# Side-chain replacements in an antibody Fv against NADH-quinone reductase subunit C

Target, from Pseudomonas Na(+)-translocating NADH-quinone reductase subunit C: MTDVHGLVAGSVPAEQFDLLLEGTDIRGVKVSAALKLHLVNGLTPKEACEQTGADRSQFSLRLKSIRIVNDRVARLVKFYAIA

Starting antibody Fv: VH: QVQLQESGPGLVAPSQSLSITCTVSGFSLTSNLVNWVRQPPGKGLEWLGMIYANGRTNYNSALKSRLSISKDNSKSQVFLKMNSLHTDDTARYYCARGIGSSASYWGQGTTVTVSS VL: DIVLTQSPASLSASVGETVTITCRASGNIRNNLAWYQQKQGKSPQLLVYYAGILADGVPSRFSGSGSGTQYSLKINSLQPDDFGSYYCQHESSIITFGGGTKLEIK

In silico complex, binder last:
């Protein structure tokens, strides 16, 4: 399950994750921690949810929300880039 | 089981370069980031830099001009190089996976003494 | 860059007491704060991550709390084995450690 547009598990900088999370309505501490473990640290969804106590179905829904925000940001880059 | 082990030179002269190798097992460098941290004798922890699964690096801004982190995924090795050593670079050097998360594992560290 | 100011720098307490160590960040760090214990001659051991989640195997007498710029580690019913140094740590594009707190058991 590779994200073509740059959200590869284990390769997302923590600051990027924080900014993406801010762009969502995600508020749960456990699911936020699990998403970070997955995207920043490279744990599988199963491992991340087990370690934090996050619900697997909520994790999947919120991961999708993060990916939607990331796609929107990627599409906006051309309006901020300096050639 | 996850293990990280640092291997370094022990004693190095000032102005020379330091090279430390972190050999990892129990996880893949293609899906996990690795950090370098040092601790001078009797002092606190200082983060040096990291290398992400995709090879991207970030460095401590105060040390960036002297640091280089690289890796060889096939050999399960991460490399730290630091140029222009001072006696202040004497420290225990650690490599660690996933600092600040439940995924974190630390090596035992290797002591490097910079002395003439 | 975020600066972490950890206090106190050293602390002496008796077995059975409750102690609190604080970590103040120079800006909002959104719960991206971890606490470590380091015993002399050993690697740091994670206690708490994401401000309040206990790491696996850490006794429940340890707890983390806080938000925004103010965070705390609380140790209830202090045990002899709790002696050592404690560090807070923040992660963004870089990693920052607090200056440490040395806890001595009387």
């Amino acid at each position: 399950m590779t994200d073509v547009h740059g959200l590869v598990a284990g390769s997302v900088p923590a600051e990027q994750f924080d900014l993406l999370l801010e762009g969502t309505d995600i508020r749960g501490v456990k699911v936020s921690a699990a998403l970070k473990l997955h995207l920043v640290n490279g744990l599988t969804p199963k491992e991340a949810c087990e370690q934090t106590g996050a619900d697997r179905s909520q994790f999947s829904l919120r991961l999708k929300s993060i990916r939607i925000v990331n796609d929107r940001v990627a599409r906006l880059v051309k309006f901020y880039a300096i050639a | 089981q996850v293990q990280l082990q640092e291997s370094g030179p022990g004693l190095v002269a000032p102005s020379q370069s330091l090279s430390i190798t972190c050999t990892v097992s129990g996880f893949s460098l293609t899906s996990n980031l690795v950090n370098w941290v040092r601790q001078p004798p009797g002092k606190g922890l200082e983060w040096l830099g990291m290398i992400y699964a995709n090879g991207r690096t970030n460095y401590n801004s105060a040390l960036k001009s002297r640091l280089s982190i690289s890796k060889d995924n096939s050999k399960s090795q991460v490399f730290l190089k630091m140029n222009s050593l001072h006696t202040d670079d004497t420290a225990r050097y650690y490599c660690a996976r996933g600092i600040g998360s439940s995924a974190s594992y630390w090596g035992q560290g290797t002591t490097v003494t910079v002395s003439s | 860059d975020i600066v972490l100011t950890q206090s106190p720098a050293s602390l002496s307490a008796s077995v059975g007491e409750t102690v609190t160590i604080t970590c103040r960040a120079s800006g909002n760090i959104r719960n991206n704060l971890a606490w470590y214990q380091q015993k002399q001659g050993k690697s740091p051991q994670l206690l708490v991550y994401y401000a309040g989640i206990l790491a696996d195997g850490v006794p429940s007498r340890f707890s983390g709390s806080g938000s925004g710029t103010q965070y705390s580690l609380k140790i209830n019913s202090l045990q002899p084995d709790d002696f050592g140094s404690y560090y807070c740590q923040h992660e963004s594009s870089i990693i920052t450690f607090g200056g440490g707190t040395k806890l001595e058991i009387k």

The site was largely helical, spanning Ala14 to Glu22, Val29 to Asn41 and Glu47 to Thr52, with loops at Ala9 to Pro13 and Gly42 to Thr44. Heavy- and light-chain residues carry the prefixes H: and L: and are numbered sequentially along each chain; unprefixed residues are the target's. All structures and outcomes were computed, with no binding measurement behind them.

## Trial 1

H:alanine 53 to tryptophan was paired with L:isoleucine 53 to threonine. The alanine had grazed Gly10 and Ser11, the isoleucine Val29 and Ala33. The predicted interaction suffered badly. No reliable pose emerged; the indole may have crowded the target loop.

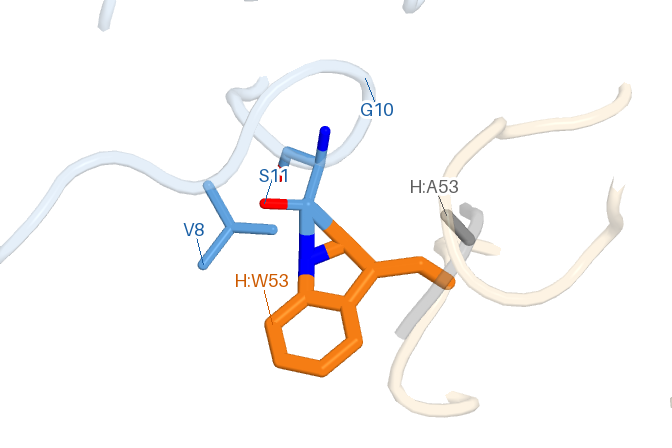
H:Ala53 to tryptophan near Val8, Gly10 and Ser11, with old side chains gray, new ones orange and target residues blue. Each close-up shows one of several predicted models, with close polar atoms joined by dashes; the description keeps to bonds found in a majority of the models.

## Trial 2

H:alanine 53 to glycine, beside Gly10, accompanied L:isoleucine 94 to threonine, which replaced a residue without steady contact. The model expected essentially unaltered binding, and the starting design was retained. Glycine still brushed Gly10 and Ser11, suggesting that the methyl group was dispensable.

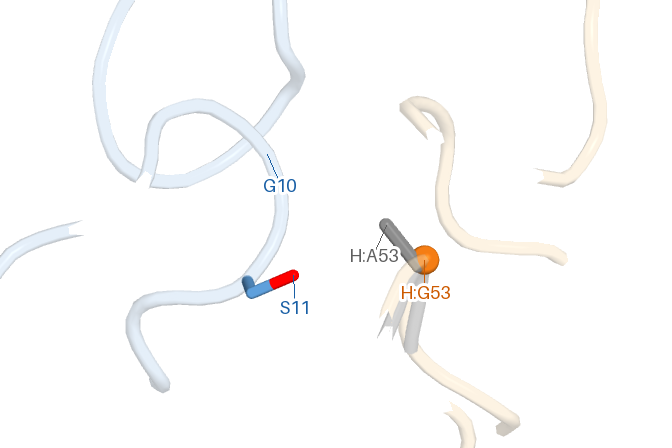
H:Ala53 to glycine near Gly10 and Ser11.

## Trial 3

The replacements were H:serine 31 to leucine, H:alanine 53 to leucine and L:serine 92 to methionine. The old residues had skimmed Ala9, Gly10, Asn41 and Gly42; Gly10 and Ser11; and Ala14 and Glu15, respectively. Predicted affinity declined steeply. The complex could not be placed confidently, perhaps because these margins lacked room for hydrophobic bulk.

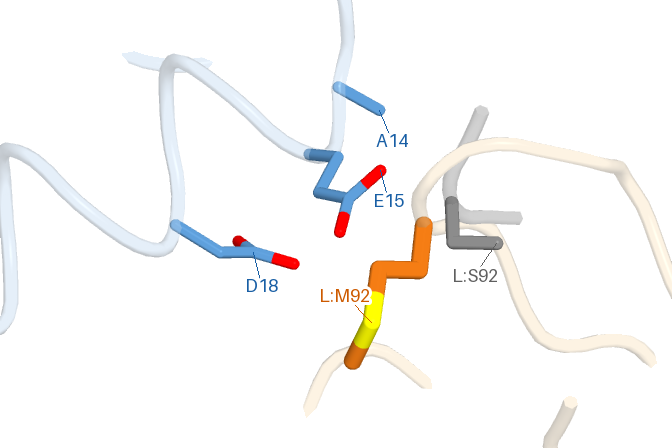
L:Ser92 to methionine near Ala14, Glu15 and Asp18.

## Trial 4

L:arginine 30 to lysine joined L:tyrosine 49 to lysine and L:tyrosine 50 to phenylalanine. The arginine had formed a salt bridge with Glu22, L:Tyr49 had grazed Leu37, Gln51 and Thr52, and L:Tyr50 had packed against Val29, Ser32 and Ala33. The variant ranked far below the starting design for predicted binding. Without a dependable pose, no single replacement could be blamed.

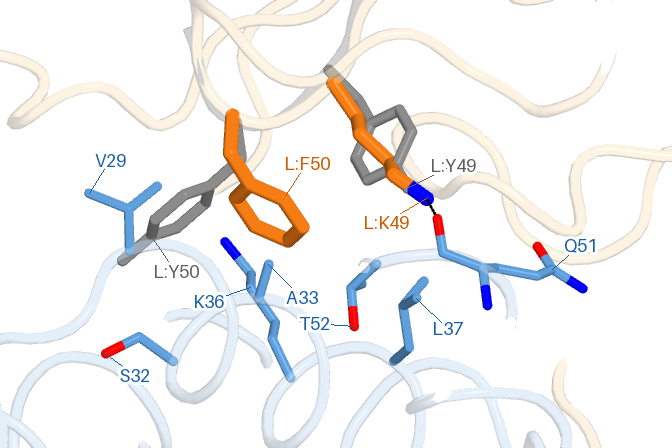
L:Tyr49 to lysine and L:Tyr50 to phenylalanine near Val29, Ala33, Leu37 and Gln51.

## Trial 5

H:serine 101 to aspartate altered a light contact with Leu37 and Asn41, and L:arginine 30 to asparagine altered the partner of Glu22. Computed affinity turned out much lower. No pose was trustworthy, but a short, neutral amide could not have kept the salt bridge.

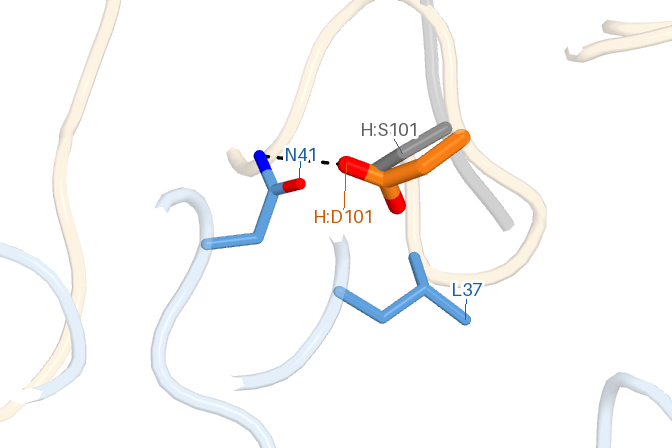
H:Ser101 to aspartate near Leu37 and Asn41.

## Trial 6

H:serine 31 to leucine, at the edge of both target loops, came with L:arginine 30 to histidine, opposite Glu22. The binding prediction was a large loss. The pose was again uncertain; histidine, shorter and mostly uncharged, was probably a poor partner for glutamate.

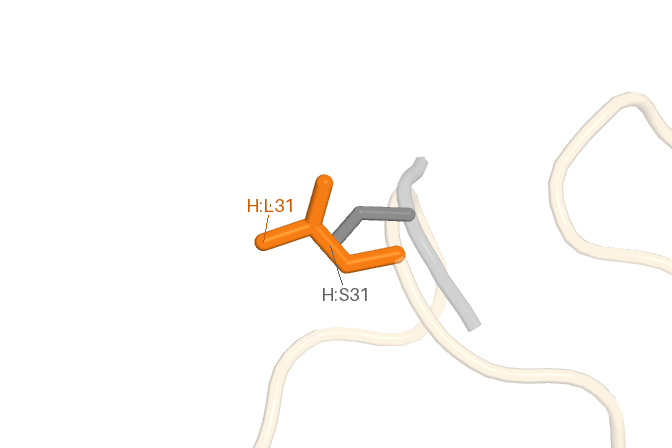
H:Ser31 to leucine, with no target residue close enough to draw.

## Trial 7

H:asparagine 32 to tyrosine, H:alanine 53 to glycine and L:glutamate 91 to aspartate were combined. The asparagine had grazed Asn41, the alanine had grazed Gly10 and Ser11, and the glutamate had rested against Ala14. The modelled interaction benefited, making this the best design so far.

H:Tyr32 packed against Gly42 and Leu43 and hydrogen-bonded to Glu47, while L:Asp91 formed a salt bridge with Lys36. The ring plausibly supplied both surface and reach, and the shorter acid apparently suited the lysine's position. Glycine had already appeared neutral, pointing to these two replacements.

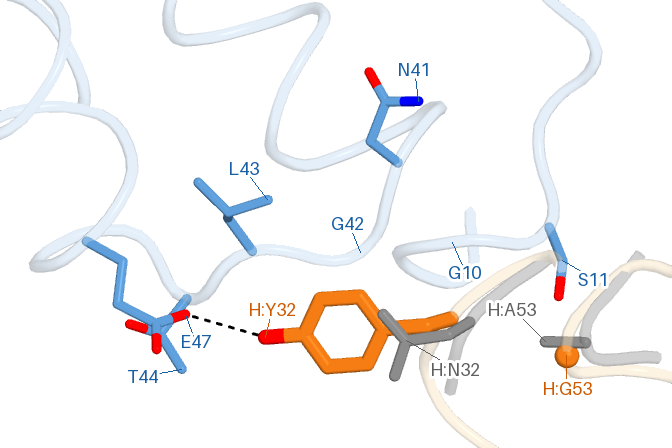
H:Asn32 to tyrosine and H:Ala53 to glycine near Gly10, Gly42, Leu43 and Glu47.

## Trial 8

H:tyrosine 52 to histidine and L:tyrosine 50 to histidine replaced rings lying against Ser11 and Pro13, and against Val29, Ser32 and Ala33, respectively. The model expected greatly diminished binding. It found no convincing pose; smaller, more polar rings may have covered these patches poorly.

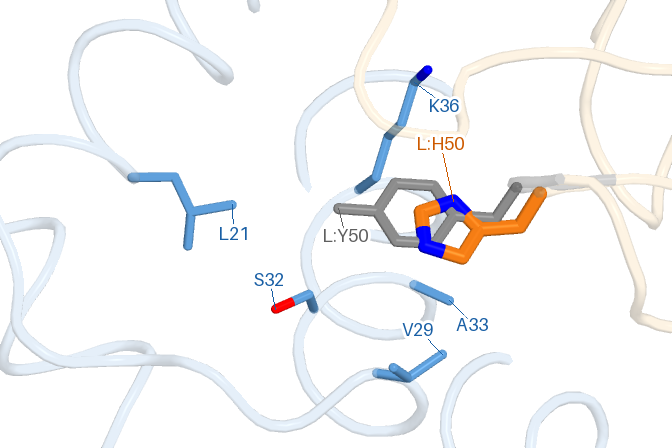
L:Tyr50 to histidine near Val29, Ser32 and Ala33.

## Trial 9

H:threonine 30 to serine and L:glycine 52 to alanine involved residues without steady target contact. Predicted affinity improved, and both were carried forward.

Neither new residue engaged the target, so any effect was presumably indirect. Hydrogen bonds appeared between the backbones of H:Leu33 and Asn41, from H:Tyr52 to the Ala14 backbone, and between the L:Asp91 backbone and Lys36. H:Leu33 stopped packing against Val40.

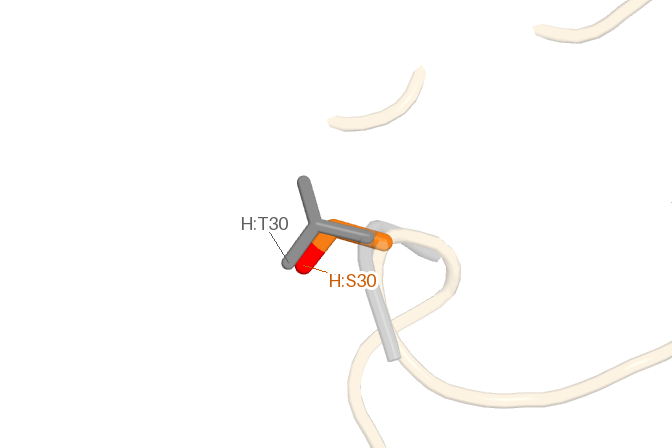
H:Thr30 to serine, with no target residue near enough to show.

## Trial 10

H:isoleucine 99 to serine replaced a residue without lasting contact, and L:isoleucine 53 to leucine one packed against Val29. The variant ranked higher for predicted binding and became the best design so far.

Leucine kept the Val29 contact, and serine made none. The H:Ala103 backbone gained a hydrogen bond to Gln51, while H:Tyr52 lost its bond to Ala14. These shifts did not clearly explain the gain.

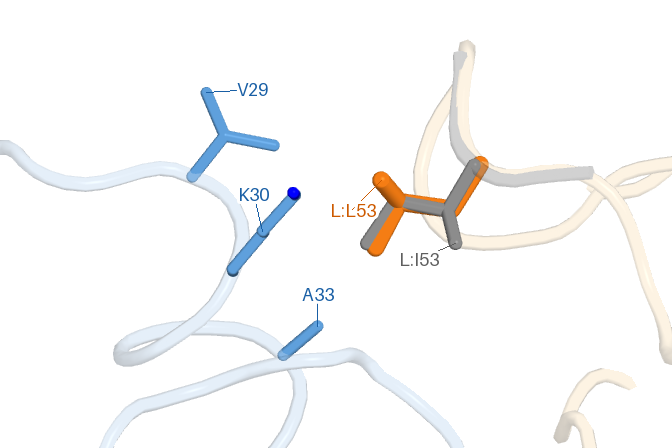
L:Ile53 to leucine near Val29, Lys30 and Ala33.

## Trial 11

H:arginine 97 to alanine accompanied H:serine 101 to aspartate. The arginine had brushed Leu43, and the serine had packed against Leu37. Modelled affinity turned out far lower.

H:Asp101 formed a salt bridge with Lys36, and L:Arg30 another with Asp18, but backbone hydrogen bonds involving H:Ala103 and Gln51, L:Asp91 and Lys36, and L:Ser93 and Ala14 disappeared. A second acid at Lys36 may have displaced the binder, although losing the arginine could also have mattered.

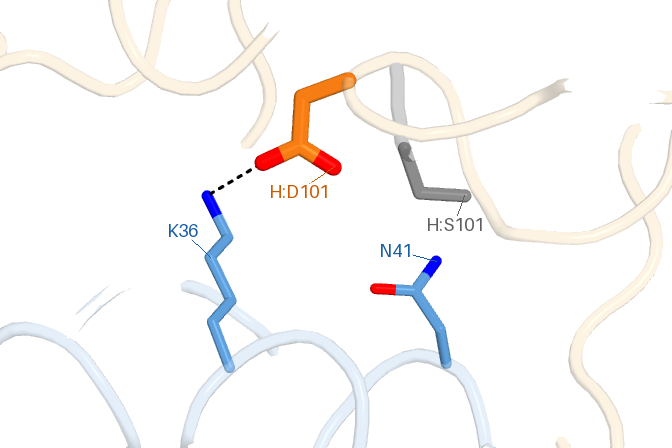
H:Ser101 to aspartate near Lys36 and Asn41, with the old binder superposed on the new pose.

## Trial 12

L:tyrosine 49 to leucine was paired with L:aspartate 91 to serine. The tyrosine had hydrogen-bonded to the Gln51 backbone and packed against Thr52; the aspartate had paired with Lys36. The computed result was a heavy loss of binding.

Leucine only grazed the target, and serine kept the backbone bond without the salt bridge. Losing both hydroxyl and charge probably outweighed new H:Leu33 packing against Val40 and Asn41.

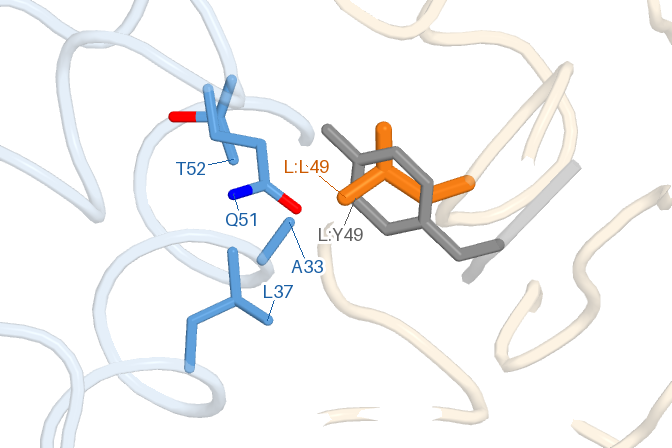
L:Tyr49 to leucine near Leu37, Gln51 and Thr52.

## Trial 13

H:leucine 33 to phenylalanine came with L:arginine 30 to lysine. The leucine had shared a backbone hydrogen bond with Asn41, and the arginine had touched Asp18 while pairing with Glu22. The predicted interaction suffered severely.

Lysine preserved the salt bridge, and phenylalanine packed against Val40 and Asn41. However, the bonds from position H:33 to Asn41, H:Tyr32 to Glu47 and H:Gly53 to Gly10 vanished, suggesting that the ring had shifted the heavy-chain loops.

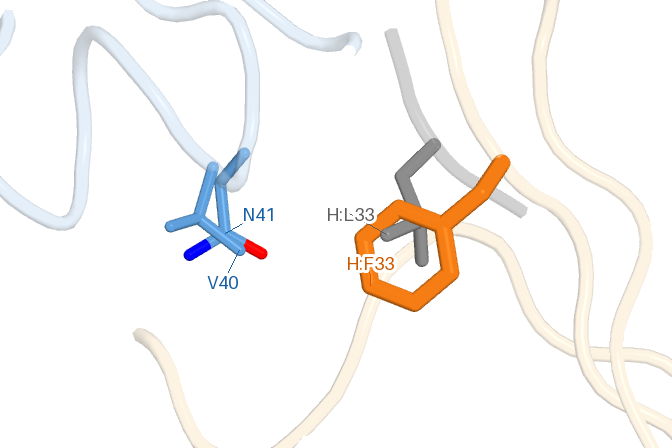
H:Leu33 to phenylalanine near Val40 and Asn41.

## Trial 14

The replacements were H:serine 31 to glutamine, L:arginine 30 to lysine and L:serine 93 to lysine. H:Ser31 had skimmed both target loops, L:Arg30 had paired with Glu22, and L:Ser93 had hydrogen-bonded to Glu15 and the Ala14 backbone. The model expected about the same binding, and none was kept.

H:Gln31 bonded to the Gly42 backbone, L:Lys30 held Glu22, and L:Lys93 packed against Glu15, while H:Ser102 and H:Ala103 released Gln51. Gains and losses apparently balanced. Lysine's tolerance at L:30 also cast suspicion on the phenylalanine in trial 13.

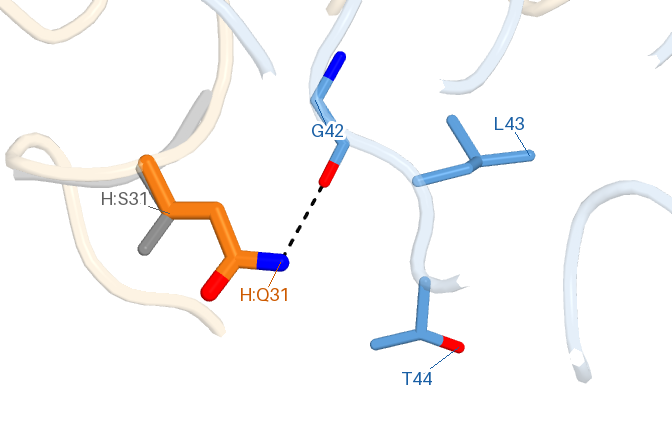
H:Ser31 to glutamine near Gly42, Leu43 and Thr44.

## Trial 15

H:tyrosine 32 to asparagine and L:aspartate 91 to glutamate restored starting residues where the design had engaged Gly42, Leu43, Glu47 and Lys36. Predicted affinity fell sharply.

Asparagine kept only Gly42, and glutamate returned to Ala14. H:Arg97 took up Leu43 and Glu47, evidently without compensating. This supported the value of the tyrosine and aspartate as a pair, without separating their contributions.

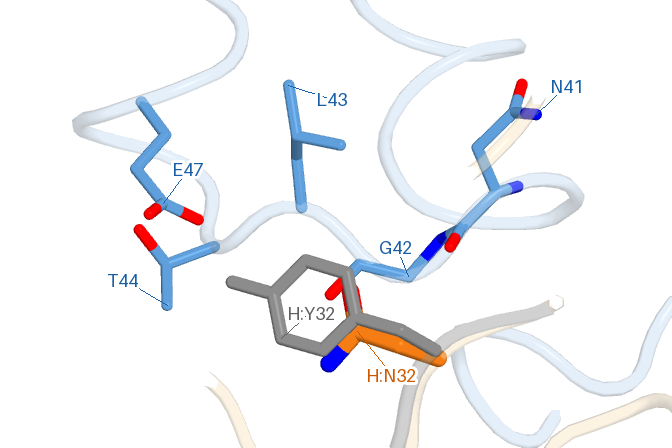
H:Tyr32 to asparagine near Gly42, Leu43 and Glu47.

## Trial 16

L:alanine 52 to leucine and L:isoleucine 94 to threonine replaced residues without stable contacts. The variant ranked about level with the best design so far for predicted binding and was not adopted. Leucine reached Val29, perhaps offsetting the loss of H:Ser102 and H:Ala103 contacts with Gln51 and Leu43.

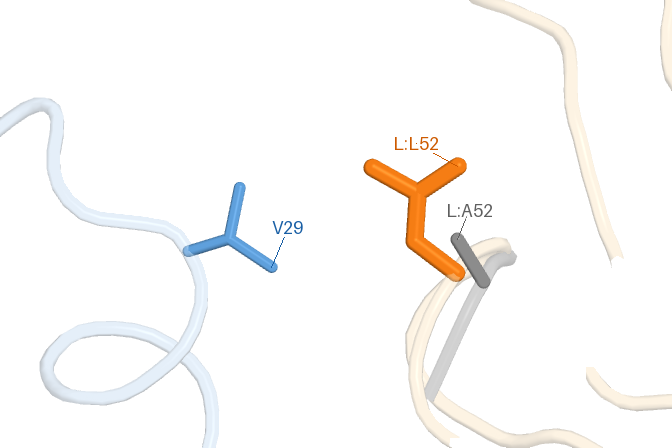
L:Ala52 to leucine near Val29.

## Trial 17

H:tyrosine 52 to methionine, H:alanine 103 to glutamine and L:aspartate 56 to glutamine were combined. The tyrosine had covered Ser11 and Pro13, the alanine had engaged Leu43 and Gln51, and the aspartate had grazed Gln51. Computed affinity turned out much lower.

Methionine exchanged Pro13 for Val12, H:Gln103 bonded to Gln51 but left Leu43, and L:Gln56 made no steady contact. H:Leu33 also lost its Asn41 bond. Removing the ring from the proline was one plausible cause.

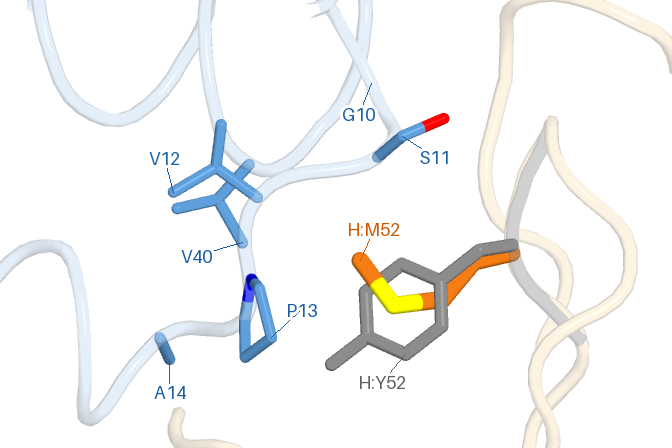
H:Tyr52 to methionine near Ser11, Val12 and Pro13.

## What the target wanted

The best design overall came from trial 10, with a confidently modelled interface and far better predicted binding than the start. It had acquired H:Ser30, H:Tyr32, H:Gly53, H:Ser99, L:Ala52, L:Leu53 and L:Asp91.

Final sequence: VH: QVQLQESGPGLVAPSQSLSITCTVSGFSLSSYLVNWVRQPPGKGLEWLGMIYGNGRTNYNSALKSRLSISKDNSKSQVFLKMNSLHTDDTARYYCARGSGSSASYWGQGTTVTVSS VL: DIVLTQSPASLSASVGETVTITCRASGNIRNNLAWYQQKQGKSPQLLVYYAALLADGVPSRFSGSGSGTQYSLKINSLQPDDFGSYYCQHDSSIITFGGGTKLEIK

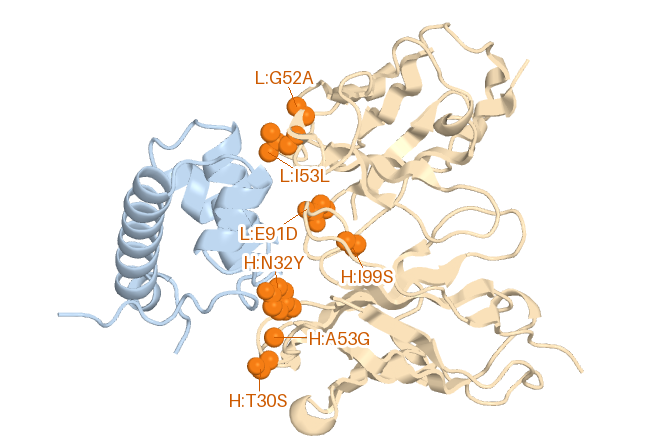
The final complex, with the target pale blue, the binder pale orange and side chains differing from the start as orange spheres.

Although replacements were always tested in groups, the predictions favored tyrosines at four positions: H:32 against Leu43 and Glu47, H:52 against Pro13, L:49 against Gln51 and Thr52, and L:50 against Val29 and Ala33. They favored complementary charges, with aspartate at L:91 for Lys36 and arginine, or possibly lysine, at L:30 for Glu22. Leucine suited L:53 beside Val29 and H:33 beside Asn41, while small residues suited H:53 and H:101 to H:103.

The predictions argued against bulk at H:53, leucine at H:31, phenylalanine at H:33, aspartate at H:101, and giving up the tyrosines or either charge. New contacts brought no predicted gain in the variants that also lost the hydrogen bonds to Gln51 or Glu47.